# Side-chain swaps in an antibody Fv against a bacterial zinc-binding protein

Target, a bacterial zinc-binding protein: MKKVIVLPCSGIGKPAGEIGRQAAYTLADQLRPEQCVRICLARLMIDEPDSVSLVRDNLVITLDGCPEDCARKNVERIKNKVNHAFHVTDFMNQFPELKPEGILNLGEDGSHLATRLAEHLAAEVDRLTGEGA

Starting Fv, with heavy (HC) and light (LC) chains each numbered sequentially: VH: DVQLQESGPSLVKPSQTLSLTCSVTGDSRSFVGWSWIRKFPGNRLEYMGYVDLSGDTYYNPSLKSRISITRDTSKNQYYLDLNSVTTEDTATYYCANRALSYWGQGTLVTVSA VL: DIVLTQSPATLSVTPGNSVSLSCRASQSIREYLHWYQQKSHESPRLLIKYASQSVSGIPSRFSGSGSGTDFTLSINSVETEDFGMYFCQQAFSYPLTFGGGTKLEIK

The two are predicted to dock like this:
Amino acid sequence: MKKVIVLPCSGIGKPAGEIGRQAAYTLADQLRPEQCVRICLARLMIDEPDSVSLVRDNLVITLDGCPEDCARKNVERIKNKVNHAFHVTDFMNQFPELKPEGILNLGEDGSHLATRLAEHLAAEVDRLTGEGA
Amino acid sequence: DVQLQESGPSLVKPSQTLSLTCSVTGDSRSFVGWSWIRKFPGNRLEYMGYVDLSGDTYYNPSLKSRISITRDTSKNQYYLDLNSVTTEDTATYYCANRALSYWGQGTLVTVSA
Amino acid sequence: DIVLTQSPATLSVTPGNSVSLSCRASQSIREYLHWYQQKSHESPRLLIKYASQSVSGIPSRFSGSGSGTDFTLSINSVETEDFGMYFCQQAFSYPLTFGGGTKLEIK
């Protein structure tokens, strides 16, 4: 079974960053615990050997909450291509009725967005690994 | 084929540290984390925690001040330390992958004076 | 912690008959429930994942249903090899928790 690395941007100050982070936790802890592991962008940025090896050797999904694309760019520094790069705001725009309450506490709507994003990512994990066809 | 096997002492005295090793053999390259679970007399199962490939850990809050889960990836070994044990820690201890789909055979640890 | 209540505690059945085992959660866990079998002196064996999804290598007589708080494991035409303990486990939130088990025994 192929491993998938889930790398959320650690961007502070935006609900989209926290939604991406919570989605990464839900994906790895609940939805695909046999295949997914999260890594911390800060560890990758300092070239921690375990983090670099995980990114280099496995399938990678990035979750960026802002247009700077920090997660994607840091993966691309190590390998030619991210297997799937998400902009969390693009996903949020599909559900305009769900409005996060804040950054540290997303509220019911924000938690809903994180759960829906995680479910979407689980389907993408299946596609990338060939399990779901 | 993947096999997980627990090893360590079968008898531990109260107040000591219980230390167990999970040795993983076969092709475990698909594994993303390793969990410890224990089964008390009377068939009650308790999830203890995990360590994953990134080195992150989770510990059950009921054990937080006493538990440590560590790894040596070069040996493909994963370790449980449980401090300050009492007779209530007598159980069969299992290691498993994070998703709990592959389990070791279990090792009975008795805590007795 | 999310409490899982399994019933009955013991279920006696004649081989060839069908049975249903119940698991009830203290709050909604959606479909994030797994079923395990544990025979004497063996480790737990995953039977059903995510309430109703089949597991490779598990006989088709095992099936699962339910969502939210009420879940059922069904065994059609019980065989003698099926006797043992059955546990449900929730994967909705940490810590992961298990039900108290149902013992399936020969009538």

All structures and outcomes here were computed by a structure prediction model, not measured in an assay.

## HC S30Y and LC A91P

HC S30 rested against target M1, and LC A91 grazed target Q30. With tyrosine and proline in their places, the mutant underperformed in silico. The model could not place it reliably, leaving the cause unclear, and the starting design remained the incumbent.

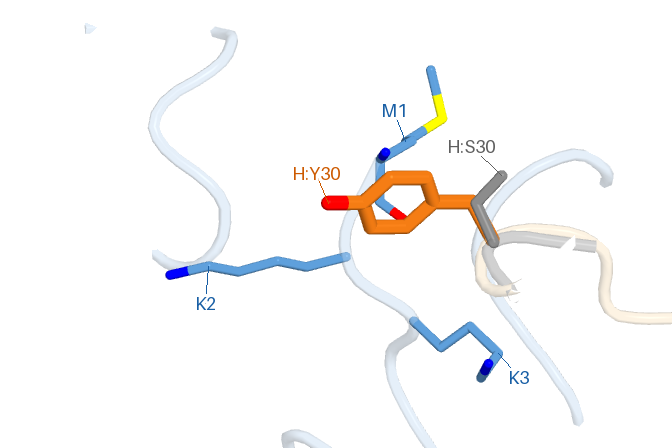
HC S30Y overlaid on the earlier pose near target M1, K2 and K3, with the old side chain gray, the new orange and target residues blue. Dashes in these pictures mark polar contacts in a single prediction; some don't hold up in repeat predictions, and the text doesn't count them.

## LC R30Y/S93L

LC R30 formed a salt bridge with target E119, while LC S93 brushed target Q30. Swapping in tyrosine and leucine was predicted to weaken binding. No dependable pose emerged to show whether lost charge or added bulk mattered.

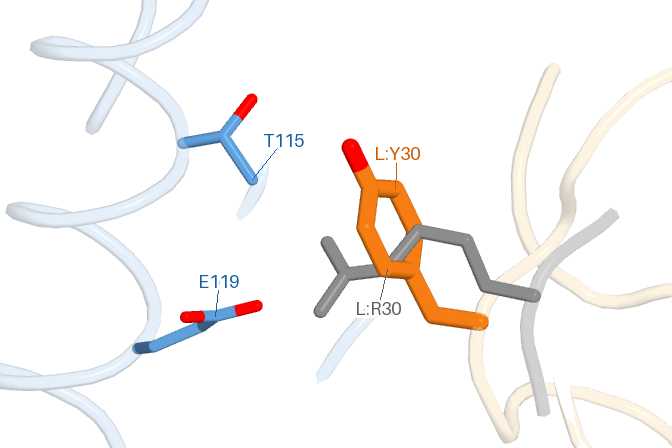
LC R30Y beside target T115 and E119.

## HC Y50L/D52G

HC Y50 hydrogen-bonded to target D29 and R38, and HC D52 lay against target V37. Leucine and glycine here made a poorer predicted binder. Its contacts were uncertain, but leucine cannot supply the tyrosine's hydrogen bonds, and glycine may have loosened the loop.

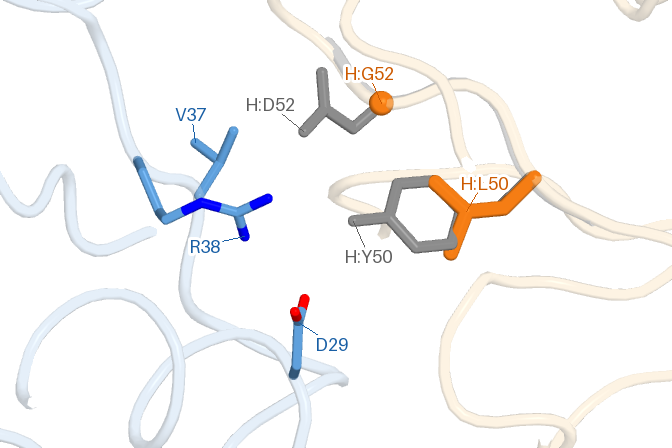
HC Y50L/D52G overlaid on the earlier pose, with target D29, V37 and R38.

## HC R29S/Y50D

Serine replaced HC R29, whose backbone hydrogen-bonded to target K3, and aspartate replaced HC Y50, the partner of target D29 and R38. The pair was expected to hurt. The pose was unresolved, though a short acid might fail to reach R38 or be repelled by D29.

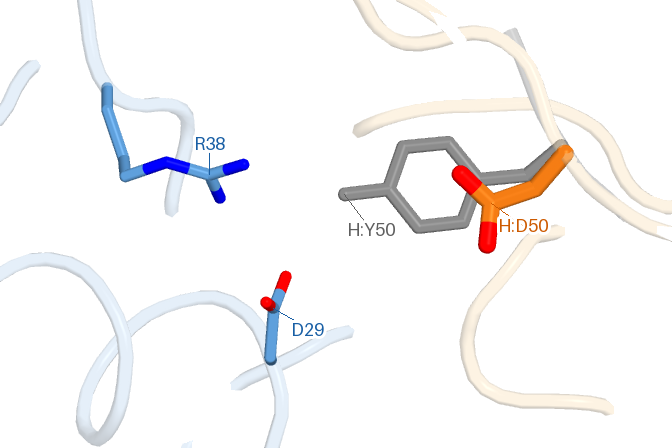
HC Y50D overlaid on the earlier pose, with target D29 and R38.

## HC R29K/S54D

HC R29, with its backbone bond to target K3, became lysine. HC S54, which hydrogen-bonded to the backbone of target R38 and through its own backbone to target R43, became aspartate. Predicted binding weakened sharply, and no clear pose formed. Despite the nearby arginines, a carboxylate may fit poorly against the target's backbone.

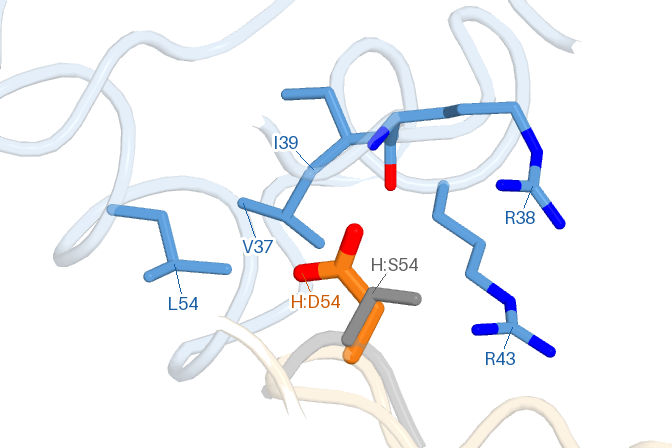
HC S54D overlaid on the earlier pose, near target V37, R38 and R43.

## HC S30R/R98K

HC S30, resting on target M1, became arginine, and HC R98 became lysine. R98 had hydrogen-bonded to the backbones of target A28 and C36 and paired with target D29, close to the like charge of target R38. The mutant outperformed in silico and became the incumbent.

HC K98 kept the A28 bond and D29 salt bridge but dropped the C36 bond. HC R30 only skimmed target K3 and E34, while HC D56 gained a salt bridge with target R38. Lysine's compact tip may suit this crowded site, although either swap could have contributed.

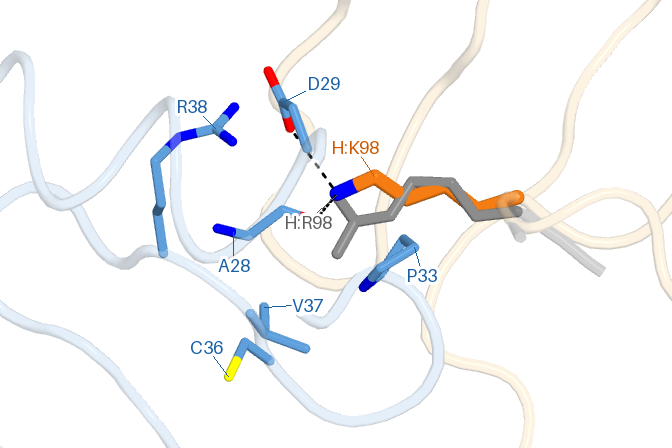
HC R98K among target A28, D29, C36 and R38.

## HC K98L and LC R30D

HC K98 and LC R30 formed salt bridges with target D29 and E119, respectively. With leucine and aspartate there, the Fv was far less likely to bind, by the model. Its placement was uncertain, but removing both positive charges from acidic partners was a plausible cause.

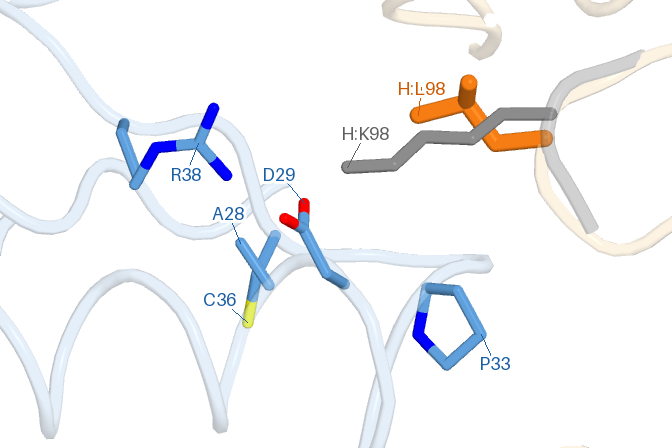
HC K98L overlaid on the earlier pose, near target A28, D29 and R38.

## LC Y50V

LC Y50 made only light contact with target L31 and P33 in the incumbent. Valine here was expected to hurt greatly, and it gave no reliable pose. Such faint contacts did not explain the loss, although the tyrosine had reached the backbones of target Q30 and L31 in the starting design.

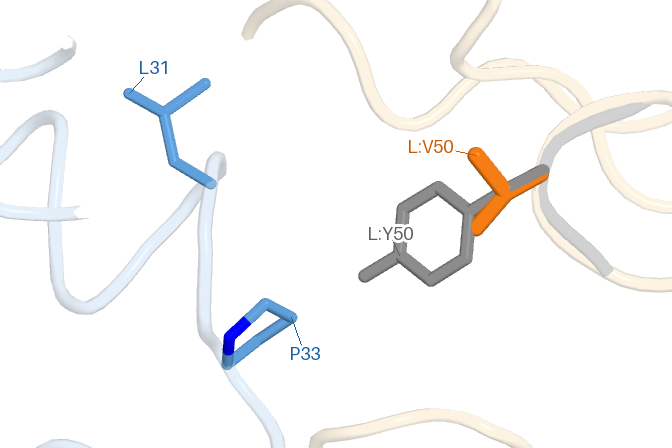
LC Y50V overlaid on the earlier pose, with target L31 and P33.

## HC V32P and LC Y94S

HC V32 nestled among target K3, E34, Q35 and V37. LC Y94 lay against target D29 and Q30, hydrogen-bonding to the D29 backbone. The proline and serine mutant underperformed badly in silico. With no settled pose, a distorted HC loop and lost aromatic packing both remained possible causes.

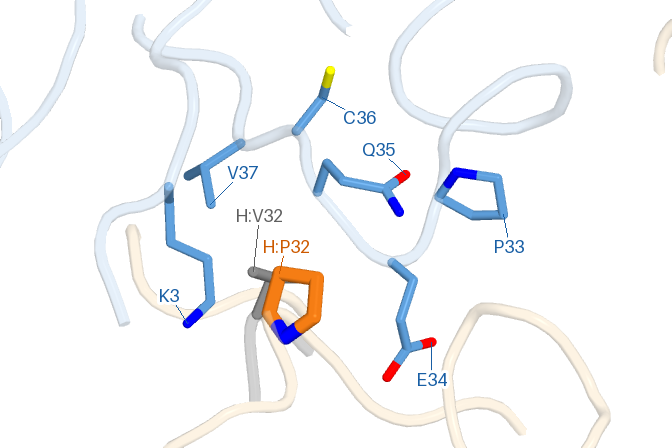
HC V32P among target K3, E34, Q35 and V37.

## HC S54G/D56S

HC S54 hydrogen-bonded to target R38 and R43, and HC D56 formed a salt bridge with R38. Swapping them for glycine and serine was predicted to weaken binding severely. The new contacts could not be trusted, but the loop had lost an acid facing two arginines and had probably become more flexible.

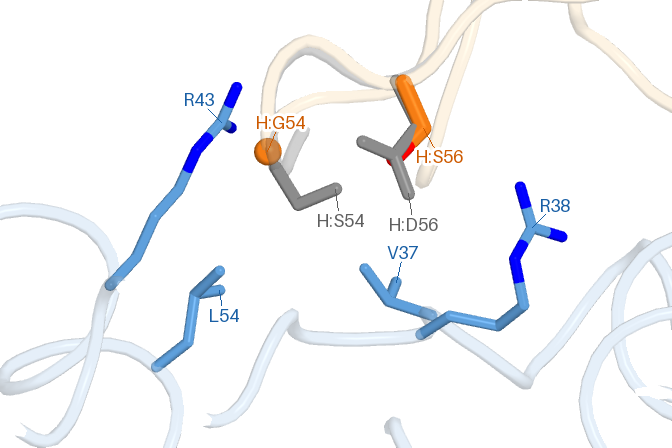
HC S54G/D56S overlaid on the earlier pose, near target R38 and R43.

## HC K98R and LC S93N

HC K98, bonded to target A28 and D29, reverted to arginine, while LC S93, at the edge of target Q30, became asparagine. The result was a much poorer predicted binder. It lacked a clear pose, and this mutant alone could not separate the two swaps.

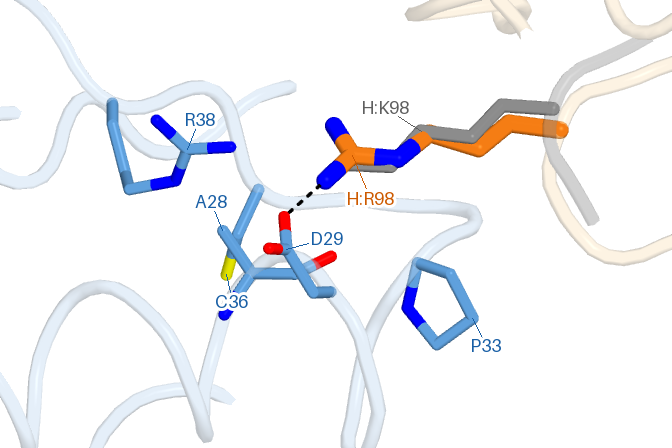
HC K98R near target A28, D29 and R38.

## HC S54A

Alanine removed the hydroxyl of HC S54, which had hydrogen-bonded to the backbone of target R38. This swap was expected to help, and it joined HC S30R/R98K in the incumbent.

The R38 bond disappeared, while the backbone bond to target R43 survived. Burying a hydroxyl means stripping away its water, and the serine's hydrogen bond may not have repaid that cost.

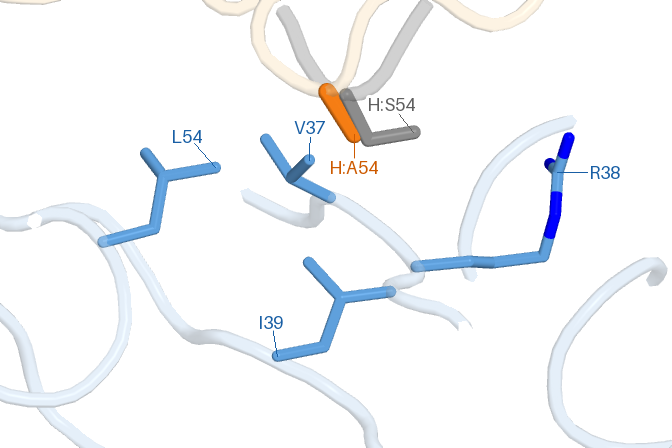
HC S54A beside target V37, R38, I39 and L54.

## HC S101N and LC Y50V

In the new incumbent, HC S101 hydrogen-bonded to target E34, and LC Y50 to the backbones of target Q30 and L31. Asparagine and valine made binding far less likely, by the model, with no trustworthy pose. Valine's side chain cannot form those bonds and had already been costly alone, so the asparagine's effect stayed unknown.

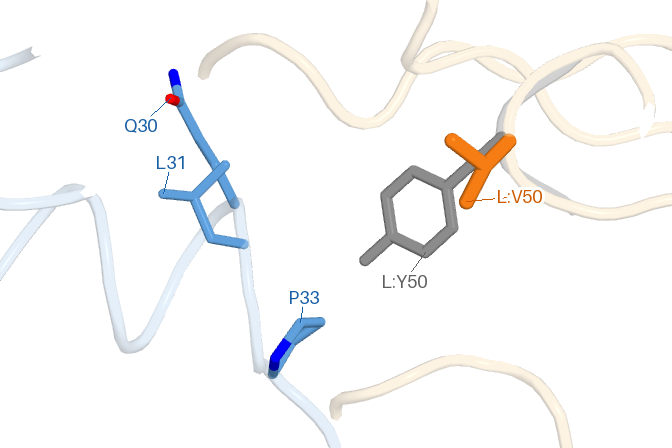
LC Y50V overlaid on the earlier pose, with target Q30, L31 and P33.

## HC K98R

HC K98, which held the target A28 backbone and paired with target D29, was swapped for arginine on its own. The mutant underperformed heavily in silico.

Arginine bonded to the backbones of target A28 and C36 but lost the D29 salt bridge. HC Y50 also lost its bond to D29, and HC L53 its packing against target V37. The broader guanidinium group probably unsettled its neighbors, suggesting that shape mattered here as well as charge.

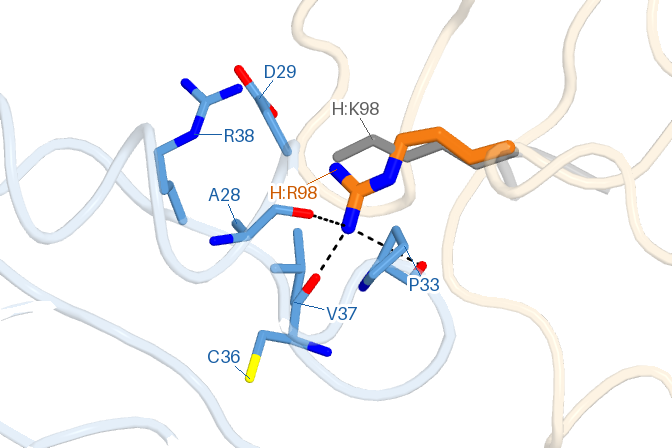
HC K98R among target A28, D29, C36, V37 and R38.

## LC R30S/Y32L

LC R30 paired with target E119, and LC Y32 leaned on target L31. Serine and leucine left predicted binding about the same, so the incumbent stayed. The serine found no lasting partner, while the leucine settled against target Q30. Either the salt bridge was dispensable or the leucine offset its loss.

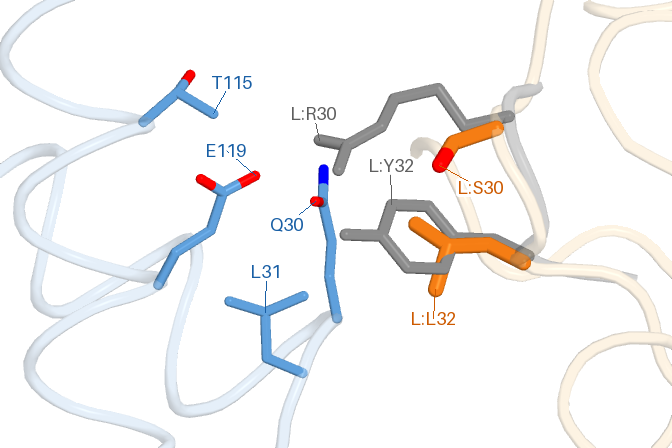
LC R30S/Y32L with target Q30, L31, T115 and E119.

## HC R29Q and LC Y32I

HC R29, bonded through its backbone to target K3, became glutamine, and LC Y32, lying against target L31, became isoleucine. Together they were predicted to strengthen binding greatly, and both entered the incumbent.

HC Q29 kept the backbone bond, LC I32 just brushed target Q30 and L31, and HC Y50 lost its bond to target D29. These contacts did not explain the gain. Less positive charge near target K3, or less bulk at LC 32, may have helped.

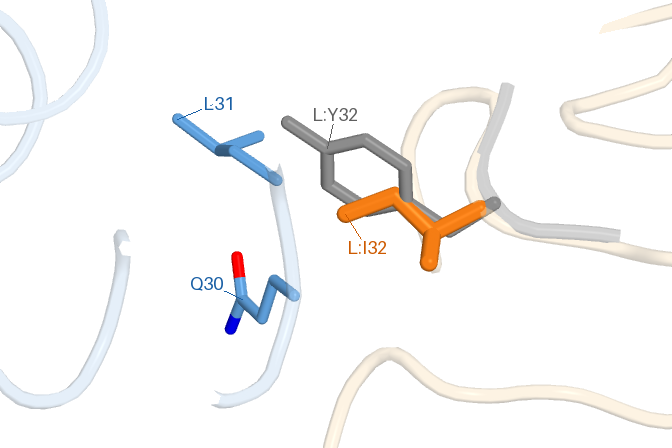
LC Y32I beside target Q30 and L31.

## HC D52L

HC D52 had only marginal contact with target V37. Leucine there made a far poorer predicted binder. The Fv adopted a different pose, with the leucine against target F95 and R116. The aspartate may have supported the original loop arrangement, or the new hydrophobic group may have favored another surface.

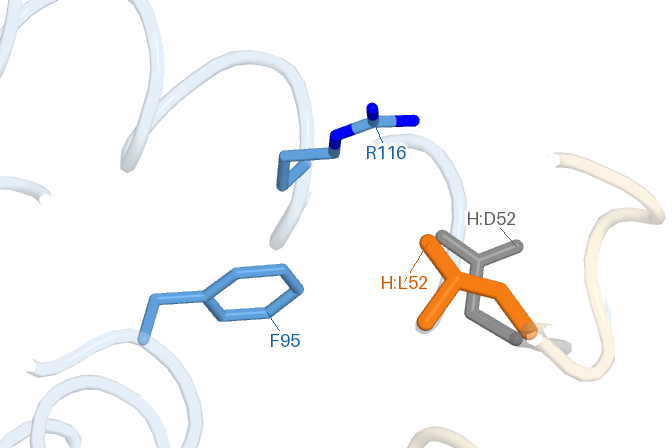
HC D52L with target F95 and R116, the old binder overlaid on the new pose.

## The resulting design and what the target favored

The best design carried HC R29Q/S30R/S54A/R98K and LC Y32I. It was a far better predicted binder than the start, with a confidently modelled interface.

Final sequence: VH: DVQLQESGPSLVKPSQTLSLTCSVTGDSQRFVGWSWIRKFPGNRLEYMGYVDLAGDTYYNPSLKSRISITRDTSKNQYYLDLNSVTTEDTATYYCANKALSYWGQGTLVTVSA VL: DIVLTQSPATLSVTPGNSVSLSCRASQSIREILHWYQQKSHESPRLLIKYASQSVSGIPSRFSGSGSGTDFTLSINSVETEDFGMYFCQQAFSYPLTFGGGTKLEIK

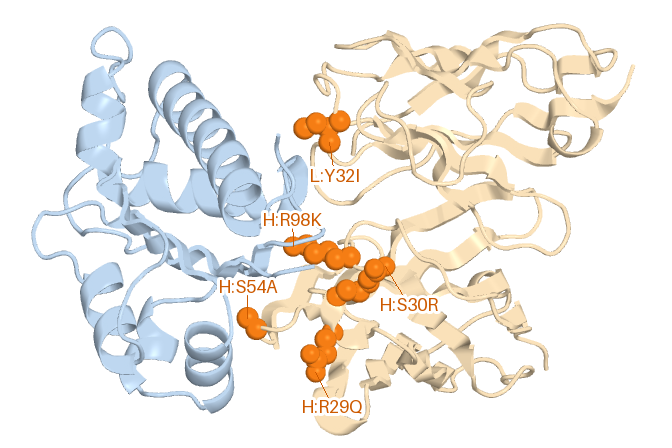
The final complex, with the target pale blue, the binder pale orange and side chains that differ from the start as orange spheres.

The predictions most clearly favored lysine over arginine at HC 98, facing target D29; alanine over serine at HC 54; and tyrosine over valine at LC 50, reaching the backbones of target Q30 and L31.

Around these, the modelled interface used hydrophobic packing from HC V32, L53 and A99 and LC Y94. HC Y50 and the acidic D56 met target R38 and R43, HC N97 and S101 hydrogen-bonded to target E34, and HC R71 paired with target D50. Neutral glutamine at HC 29 and aliphatic isoleucine at LC 32 were favored as a pair.

The predictions argued against leucine at HC 52. Less certainly, because these came in double mutants, they also disfavored proline at HC 32 or LC 91, aspartate or glycine at HC 54, removing the charge at HC 56 or 98, and giving up the tyrosines at HC 50 and LC 94.